# Side-chain swaps in a minibinder against hydroxymyristoyl-ACP dehydratase

The target was a hydroxymyristoyl-ACP dehydratase from Actinomycetes.

Target sequence: MFDALERAPHSEPVAGGTRVTVRLPVTRAAAQMVGHYPGFPIMPGVLLLDTVRQAAAAAVGTDLALAGIGRARFTRPLLPGDELHLSLLISPAKDGRVAVRAAATRADGLAAAQLSVTLQEVADA

The binder was a 73-residue miniprotein with this starting sequence: GAEYEFELNLPGFLPTLRQLAAVEQVAHYYQSKKKGLPTLLSEEQNKEAVKEFKRLFGKKKAEELIKKIKAVN

The site on the target combined an exposed strand edge around I69 to F74, a largely hydrophobic helical patch at G45, V46 and L49, and loops bearing H36, Y37, I42 and P77. At the start, binder F6, L8 and L10 made backbone hydrogen bonds along the strand edge. The binder's first helix lay across the helical patch, and its L40 and L41 rested against target Y37.

All structures here were modelled, and every effect on binding came from a computed interface score rather than an experiment.

## 1. A to K at position 21

Binder A21, in the first helix, only grazed target H36 and V46. The lysine variant ranked far better and became the running best. K21 lay against target V46, while binder Q25 lost its hold on target H36 and binder Y4 its hydrogen bond to target G45. Lysine's long aliphatic stem probably covered surface that alanine could hardly reach.

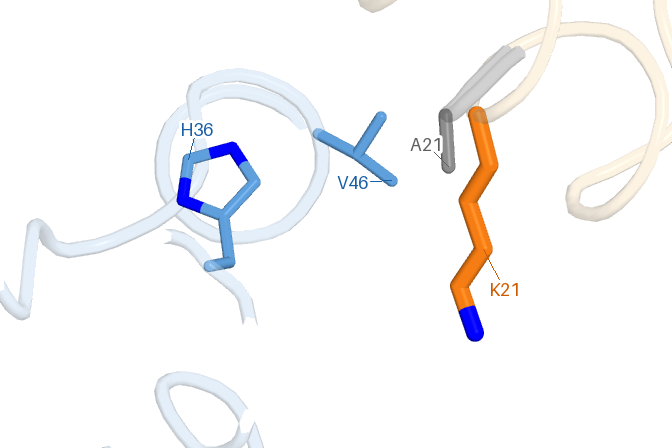
A to K at position 21 beside target H36 and V46, with the old side chain gray, the new one orange and target residues blue. The close-ups each come from a single predicted structure, whose polar contacts are dashed; only those that persist from model to model count as bonds in the text.

## 2. G to W at position 12

G12, in a binder loop, made glancing contact with target A67 and G68. Tryptophan was inferior by the score. It merely brushed target A67, although the binder's helix gained contacts elsewhere. The loop may have given up glycine's flexibility without burying the ring in return.

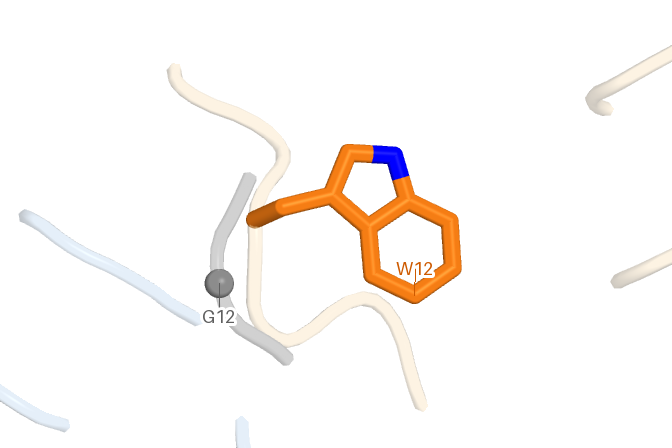
G to W at position 12, with no target residue near enough to be drawn.

## 3. F to Y at position 6

On the binder's first strand, F6 paired its backbone with target F74 and leaned against that residue. The tyrosine variant was predicted to bind more weakly. Y6 kept these contacts, but binder E24 lost its hydrogen bond to the backbone of target V46. The added hydroxyl may have been awkward to accommodate in a nonpolar spot.

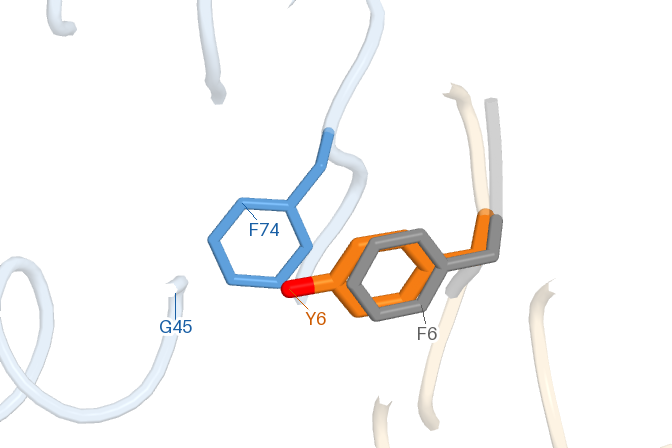
F to Y at position 6, with target G45 and F74.

## 4. L to F at position 10

Binder loop residue L10 sat against target I69 and shared a backbone hydrogen bond with it. Phenylalanine ranked worse. The hydrogen bond survived but the packing did not, suggesting that the rigid ring fitted less well than leucine. New contacts from binder K21 to target Q32 and P44 evidently did not compensate.

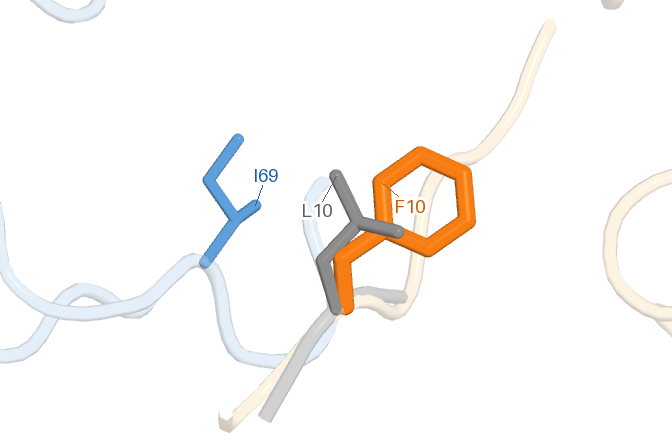
L to F at position 10, with target I69.

## 5. E to W at position 24

From the binder's first helix, E24 touched target P44 and G45 and hydrogen-bonded to the backbone of G45 and V46. The swap was predicted to destabilize the complex greatly. W24 lay against target G45 and F74, but those hydrogen bonds were gone. Backbone NH groups at the start of a helix welcome a carboxylate, and tryptophan presumably could not replace that cap on the target's helix.

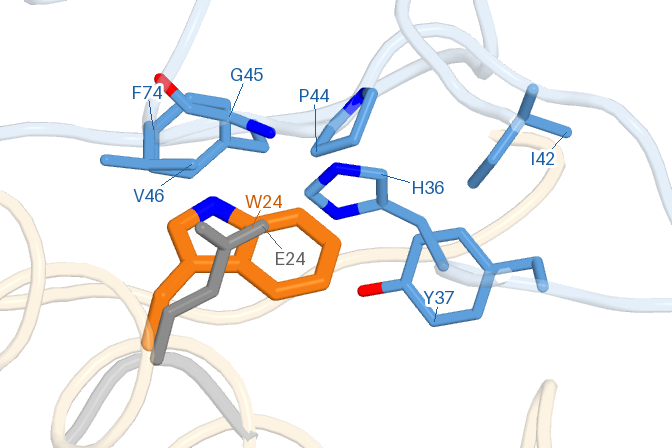
E to W at position 24, with target residues including P44, G45, V46 and F74.

## 6. L to V at position 8

L8, in the loop after the binder's first strand, made a backbone hydrogen bond with target A72. By the score, valine was inferior. It kept that bond and added packing against A72, while binder L10 gained a backbone bond to target G70. However, binder E24 lost its bond to target V46, which may have outweighed the gains.

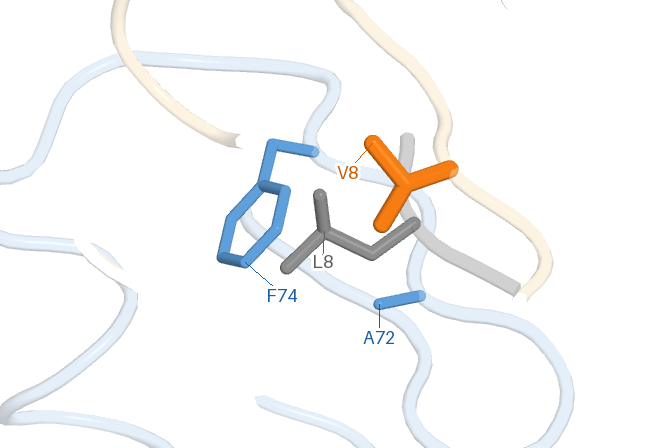
L to V at position 8, with target A72 and F74.

## 7. F to K at position 6

Binder F6 engaged target F74 through both backbone pairing and packing. With lysine there, the design ranked far worse. The binder could not be placed reliably, so there were no new contacts to interpret. Taken with the tyrosine result, this suggested that the position preferred a wholly nonpolar side chain.

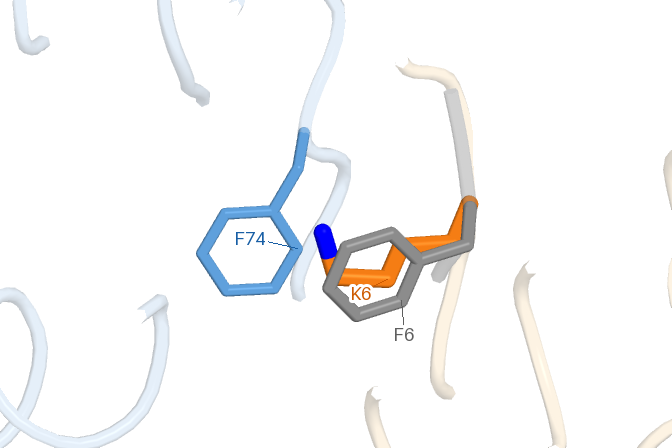
F to K at position 6, with target F74.

## 8. E to S at position 24

Binder E24 reached the backbone of target G45 and V46 and also touched P44. The serine variant was predicted to bind much more weakly. S24 held no consistent contact with the target. Serine can form hydrogen bonds, but it was probably too short to span the gap.

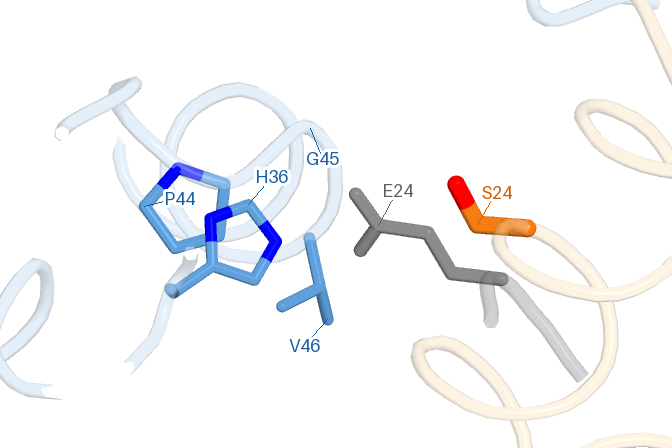
E to S at position 24, with target H36, P44, G45 and V46.

## 9. P to Y at position 11

Binder loop residue P11 scarcely reached target I69. Tyrosine was far inferior by the score. Y11 formed a backbone hydrogen bond with target I69 and rested on G70, while binder E24 lost its bond to target V46. Proline may have mattered by holding the loop in shape, a role that needs little direct contact.

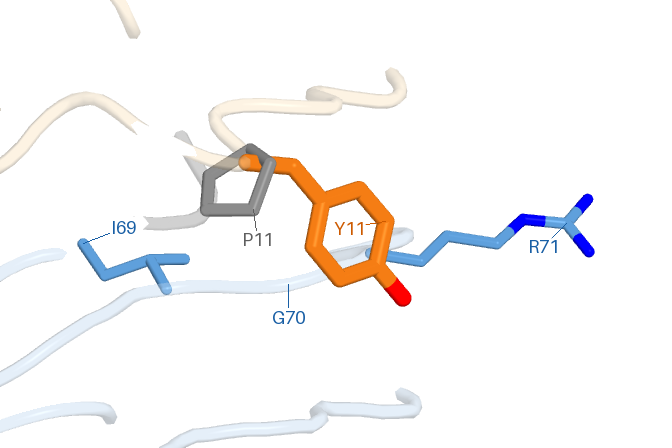
P to Y at position 11, with target I69, G70 and R71.

## 10. E to L at position 24

In the running best, binder E24 still capped the target helix at G45 and V46. Leucine ranked worse. It nestled against target G45, V46 and F74, and the binder loop around L10 and F13 rearranged its backbone bonds. Hydrophobic contact perhaps softened the loss, but leucine, like tryptophan and serine, did not reproduce glutamate's hydrogen bonds.

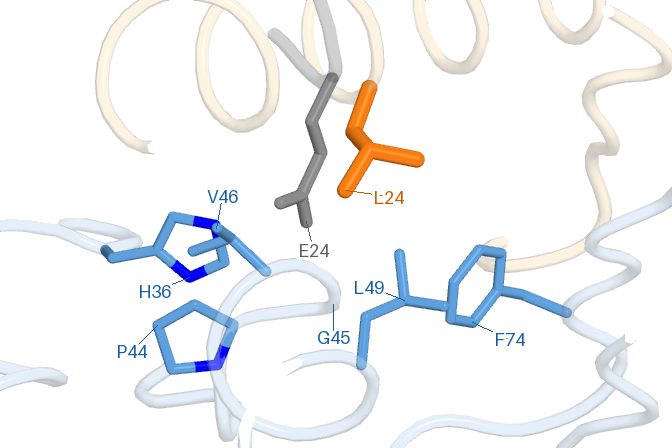
E to L at position 24, with target residues including G45, V46 and F74.

## 11. L to P at position 20

L20, in the binder's first helix, sat among target V46, L49 and I69. Proline was predicted to destabilize the complex severely. No dependable binding arrangement emerged. Proline lacks the backbone NH that a helix needs, so it probably distorted this one while also removing leucine's hydrophobic reach.

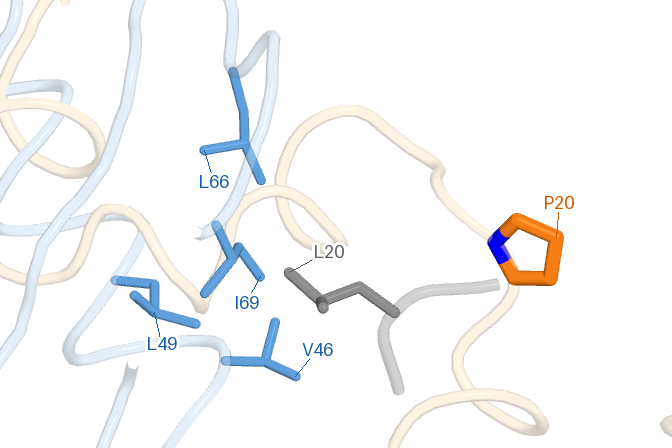
L to P at position 20, laid onto the earlier design's pose, with target V46, L49, L66 and I69.

## 12. L to I at position 20

Binder L20 bridged the target's helix, at V46 and L49, and its strand, at I69. The isoleucine variant was predicted to bind much more tightly and became the running best, with K21 retained.

I20 touched target V46 and I69 but no longer L49, and the pose shifted. Binder Y4 left target I42 and P77 and took over from binder F6 as the backbone partner of target F74. Binder E3 gained a salt bridge to target R73 and contact with T75. Isoleucine is similarly hydrophobic but branches nearer the backbone, which may have favored this new strand register. The gain probably reflected the whole rearrangement.

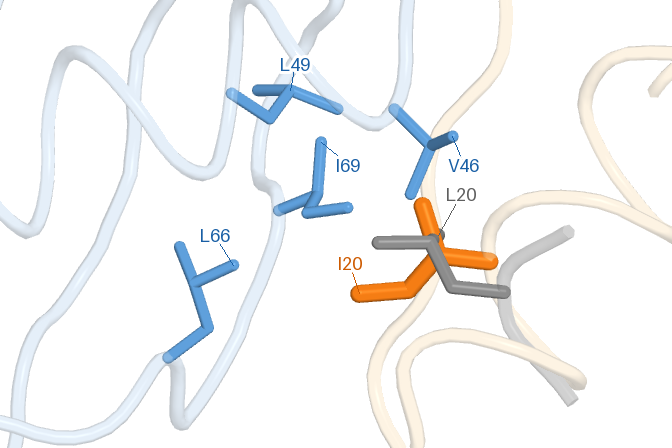
L to I at position 20, with target V46, L49, L66 and I69.

## 13. P to Y at position 15

P15, in the loop leading into the binder's first helix, rested on target A67. The swap ranked worse. Y15 only skimmed target L66, and the pose moved again: binder F6 resumed pairing with target F74, and binder E3 lost its salt bridge. Proline's rigidity may have helped sustain the newer register.

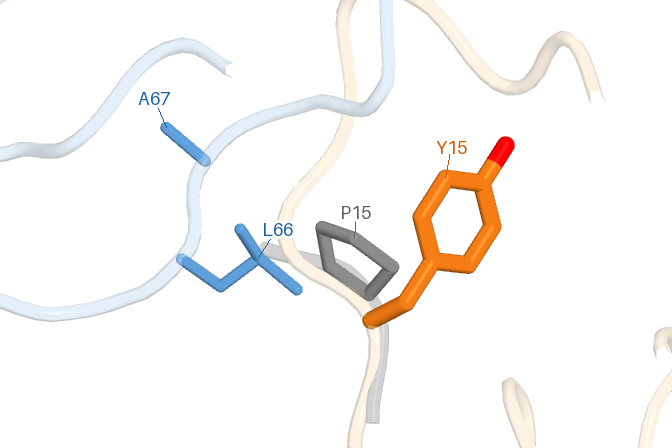
P to Y at position 15, with target L66 and A67.

## 14. L to M at position 41

Binder L41, in a later loop, lay against target Y37. Methionine left the ranking essentially unchanged, so leucine stayed. M41 made the same contact, as seemed reasonable for a nonpolar side chain of similar size.

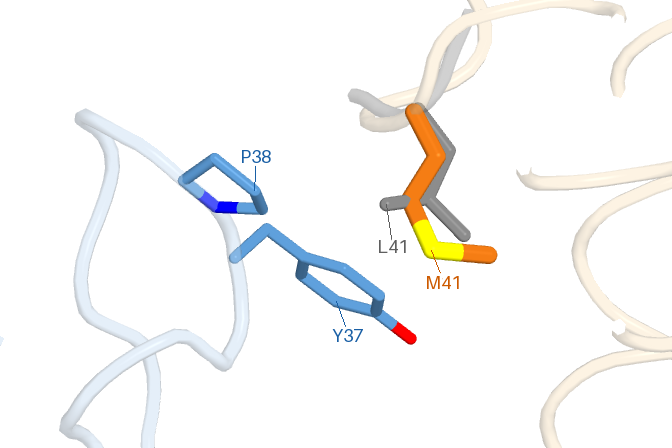
L to M at position 41, with target Y37 and P38.

## 15. A to Y at position 2

A2, just ahead of the binder's first strand, had only marginal contact with target F74 and T75. Tyrosine was superior by the score and joined K21 and I20 in the running best. Y2 settled against target I42, R76 and P77, plausibly covering surface that binder Y4 had vacated when the register changed. Elsewhere, binder H28 gained a hydrogen bond and packing with target Y37, binder L41 reached target P38, and binder E3 let go of target T75.

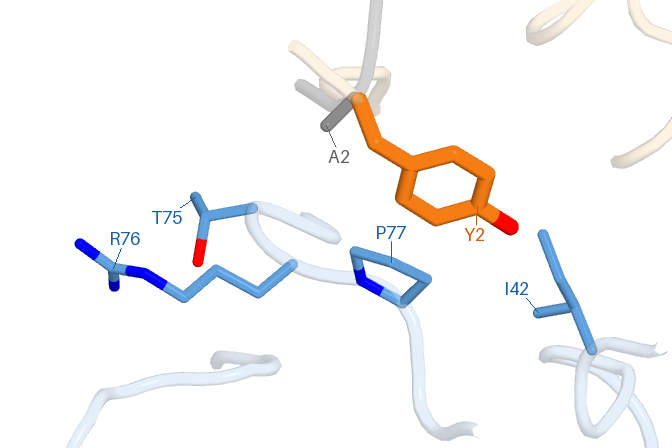
A to Y at position 2, with target I42, T75, R76 and P77.

## 16. L to Y at position 41

Binder L41 now touched target Y37 and P38. Predicted binding was about the same with tyrosine, and the swap was not kept. Y41 met the same residues, suggesting that this surface accepted bulky side chains of different shapes.

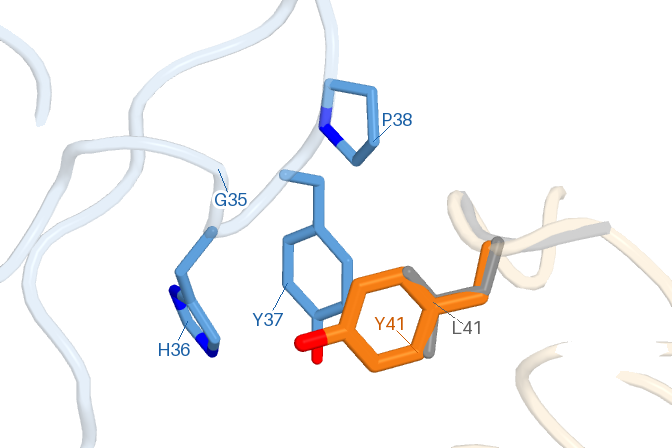
L to Y at position 41, with target G35, H36, Y37 and P38.

## 17. L to Q at position 8

In the shifted pose, binder loop residue L8 lay against target I69 and paired with its backbone. Glutamine ranked far worse. The binder's placement became too uncertain to assign contacts. A polar amide was probably a poor partner for that isoleucine, and the earlier valine result hinted that size or shape mattered too.

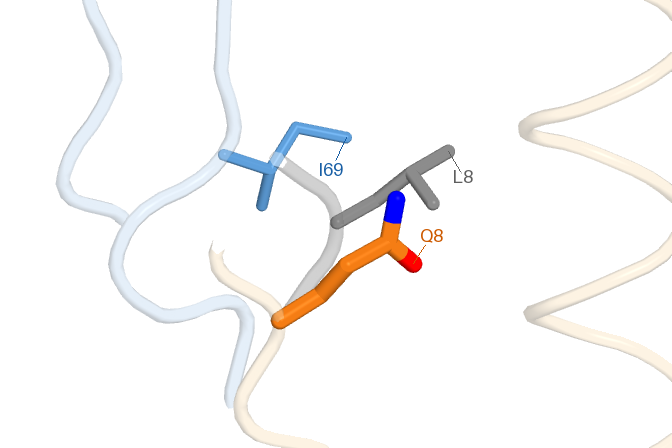
L to Q at position 8, laid onto the earlier design's pose, with target I69.

## The best design and what the target wants

The best design came from variant 15 and combined A to Y at position 2, L to I at position 20 and A to K at position 21. It ranked far better than the start, and its interface was predicted with confidence.

Final sequence: GYEYEFELNLPGFLPTLRQIKAVEQVAHYYQSKKKGLPTLLSEEQNKEAVKEFKRLFGKKKAEELIKKIKAVN

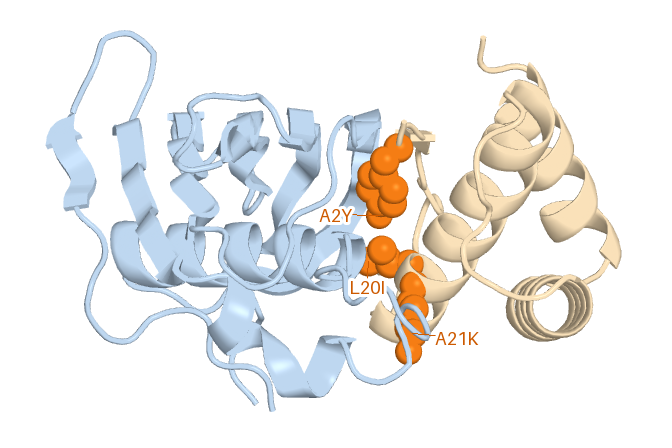
The whole final complex, with the target pale blue, the binder pale orange and the side chains that differ from the start as orange spheres.

Along the target's strand edge, the predictions favored backbone pairing supported by nonpolar side chains. Binder Y4, F6 and L8 paired with target F74, A72 and I69 respectively, with phenylalanine preferred at position 6 and leucine at 8. Binder E3 formed a salt bridge with target R73, and binder E5 with target R71 and R73, although neither was swapped. A tyrosine at position 2 extended the interface onto target I42 and P77.

On the binder's helix, the predictions favored isoleucine at 20 between target V46 and I69, a long side chain at 21 over V46, and glutamate at 24 to reach the backbone of target G45 and V46. Binder Q25, H28, L40 and L41 gathered around target Y37, where position 41 tolerated methionine or tyrosine without benefit.

The predictions disfavored added polarity at binder positions 6 and 8, loss of the carboxylate at 24, proline at 20, and aromatic replacements at loop positions 10, 11, 12 and 15. Extra contacts alone were a poor guide, since several variants gained them and still ranked worse.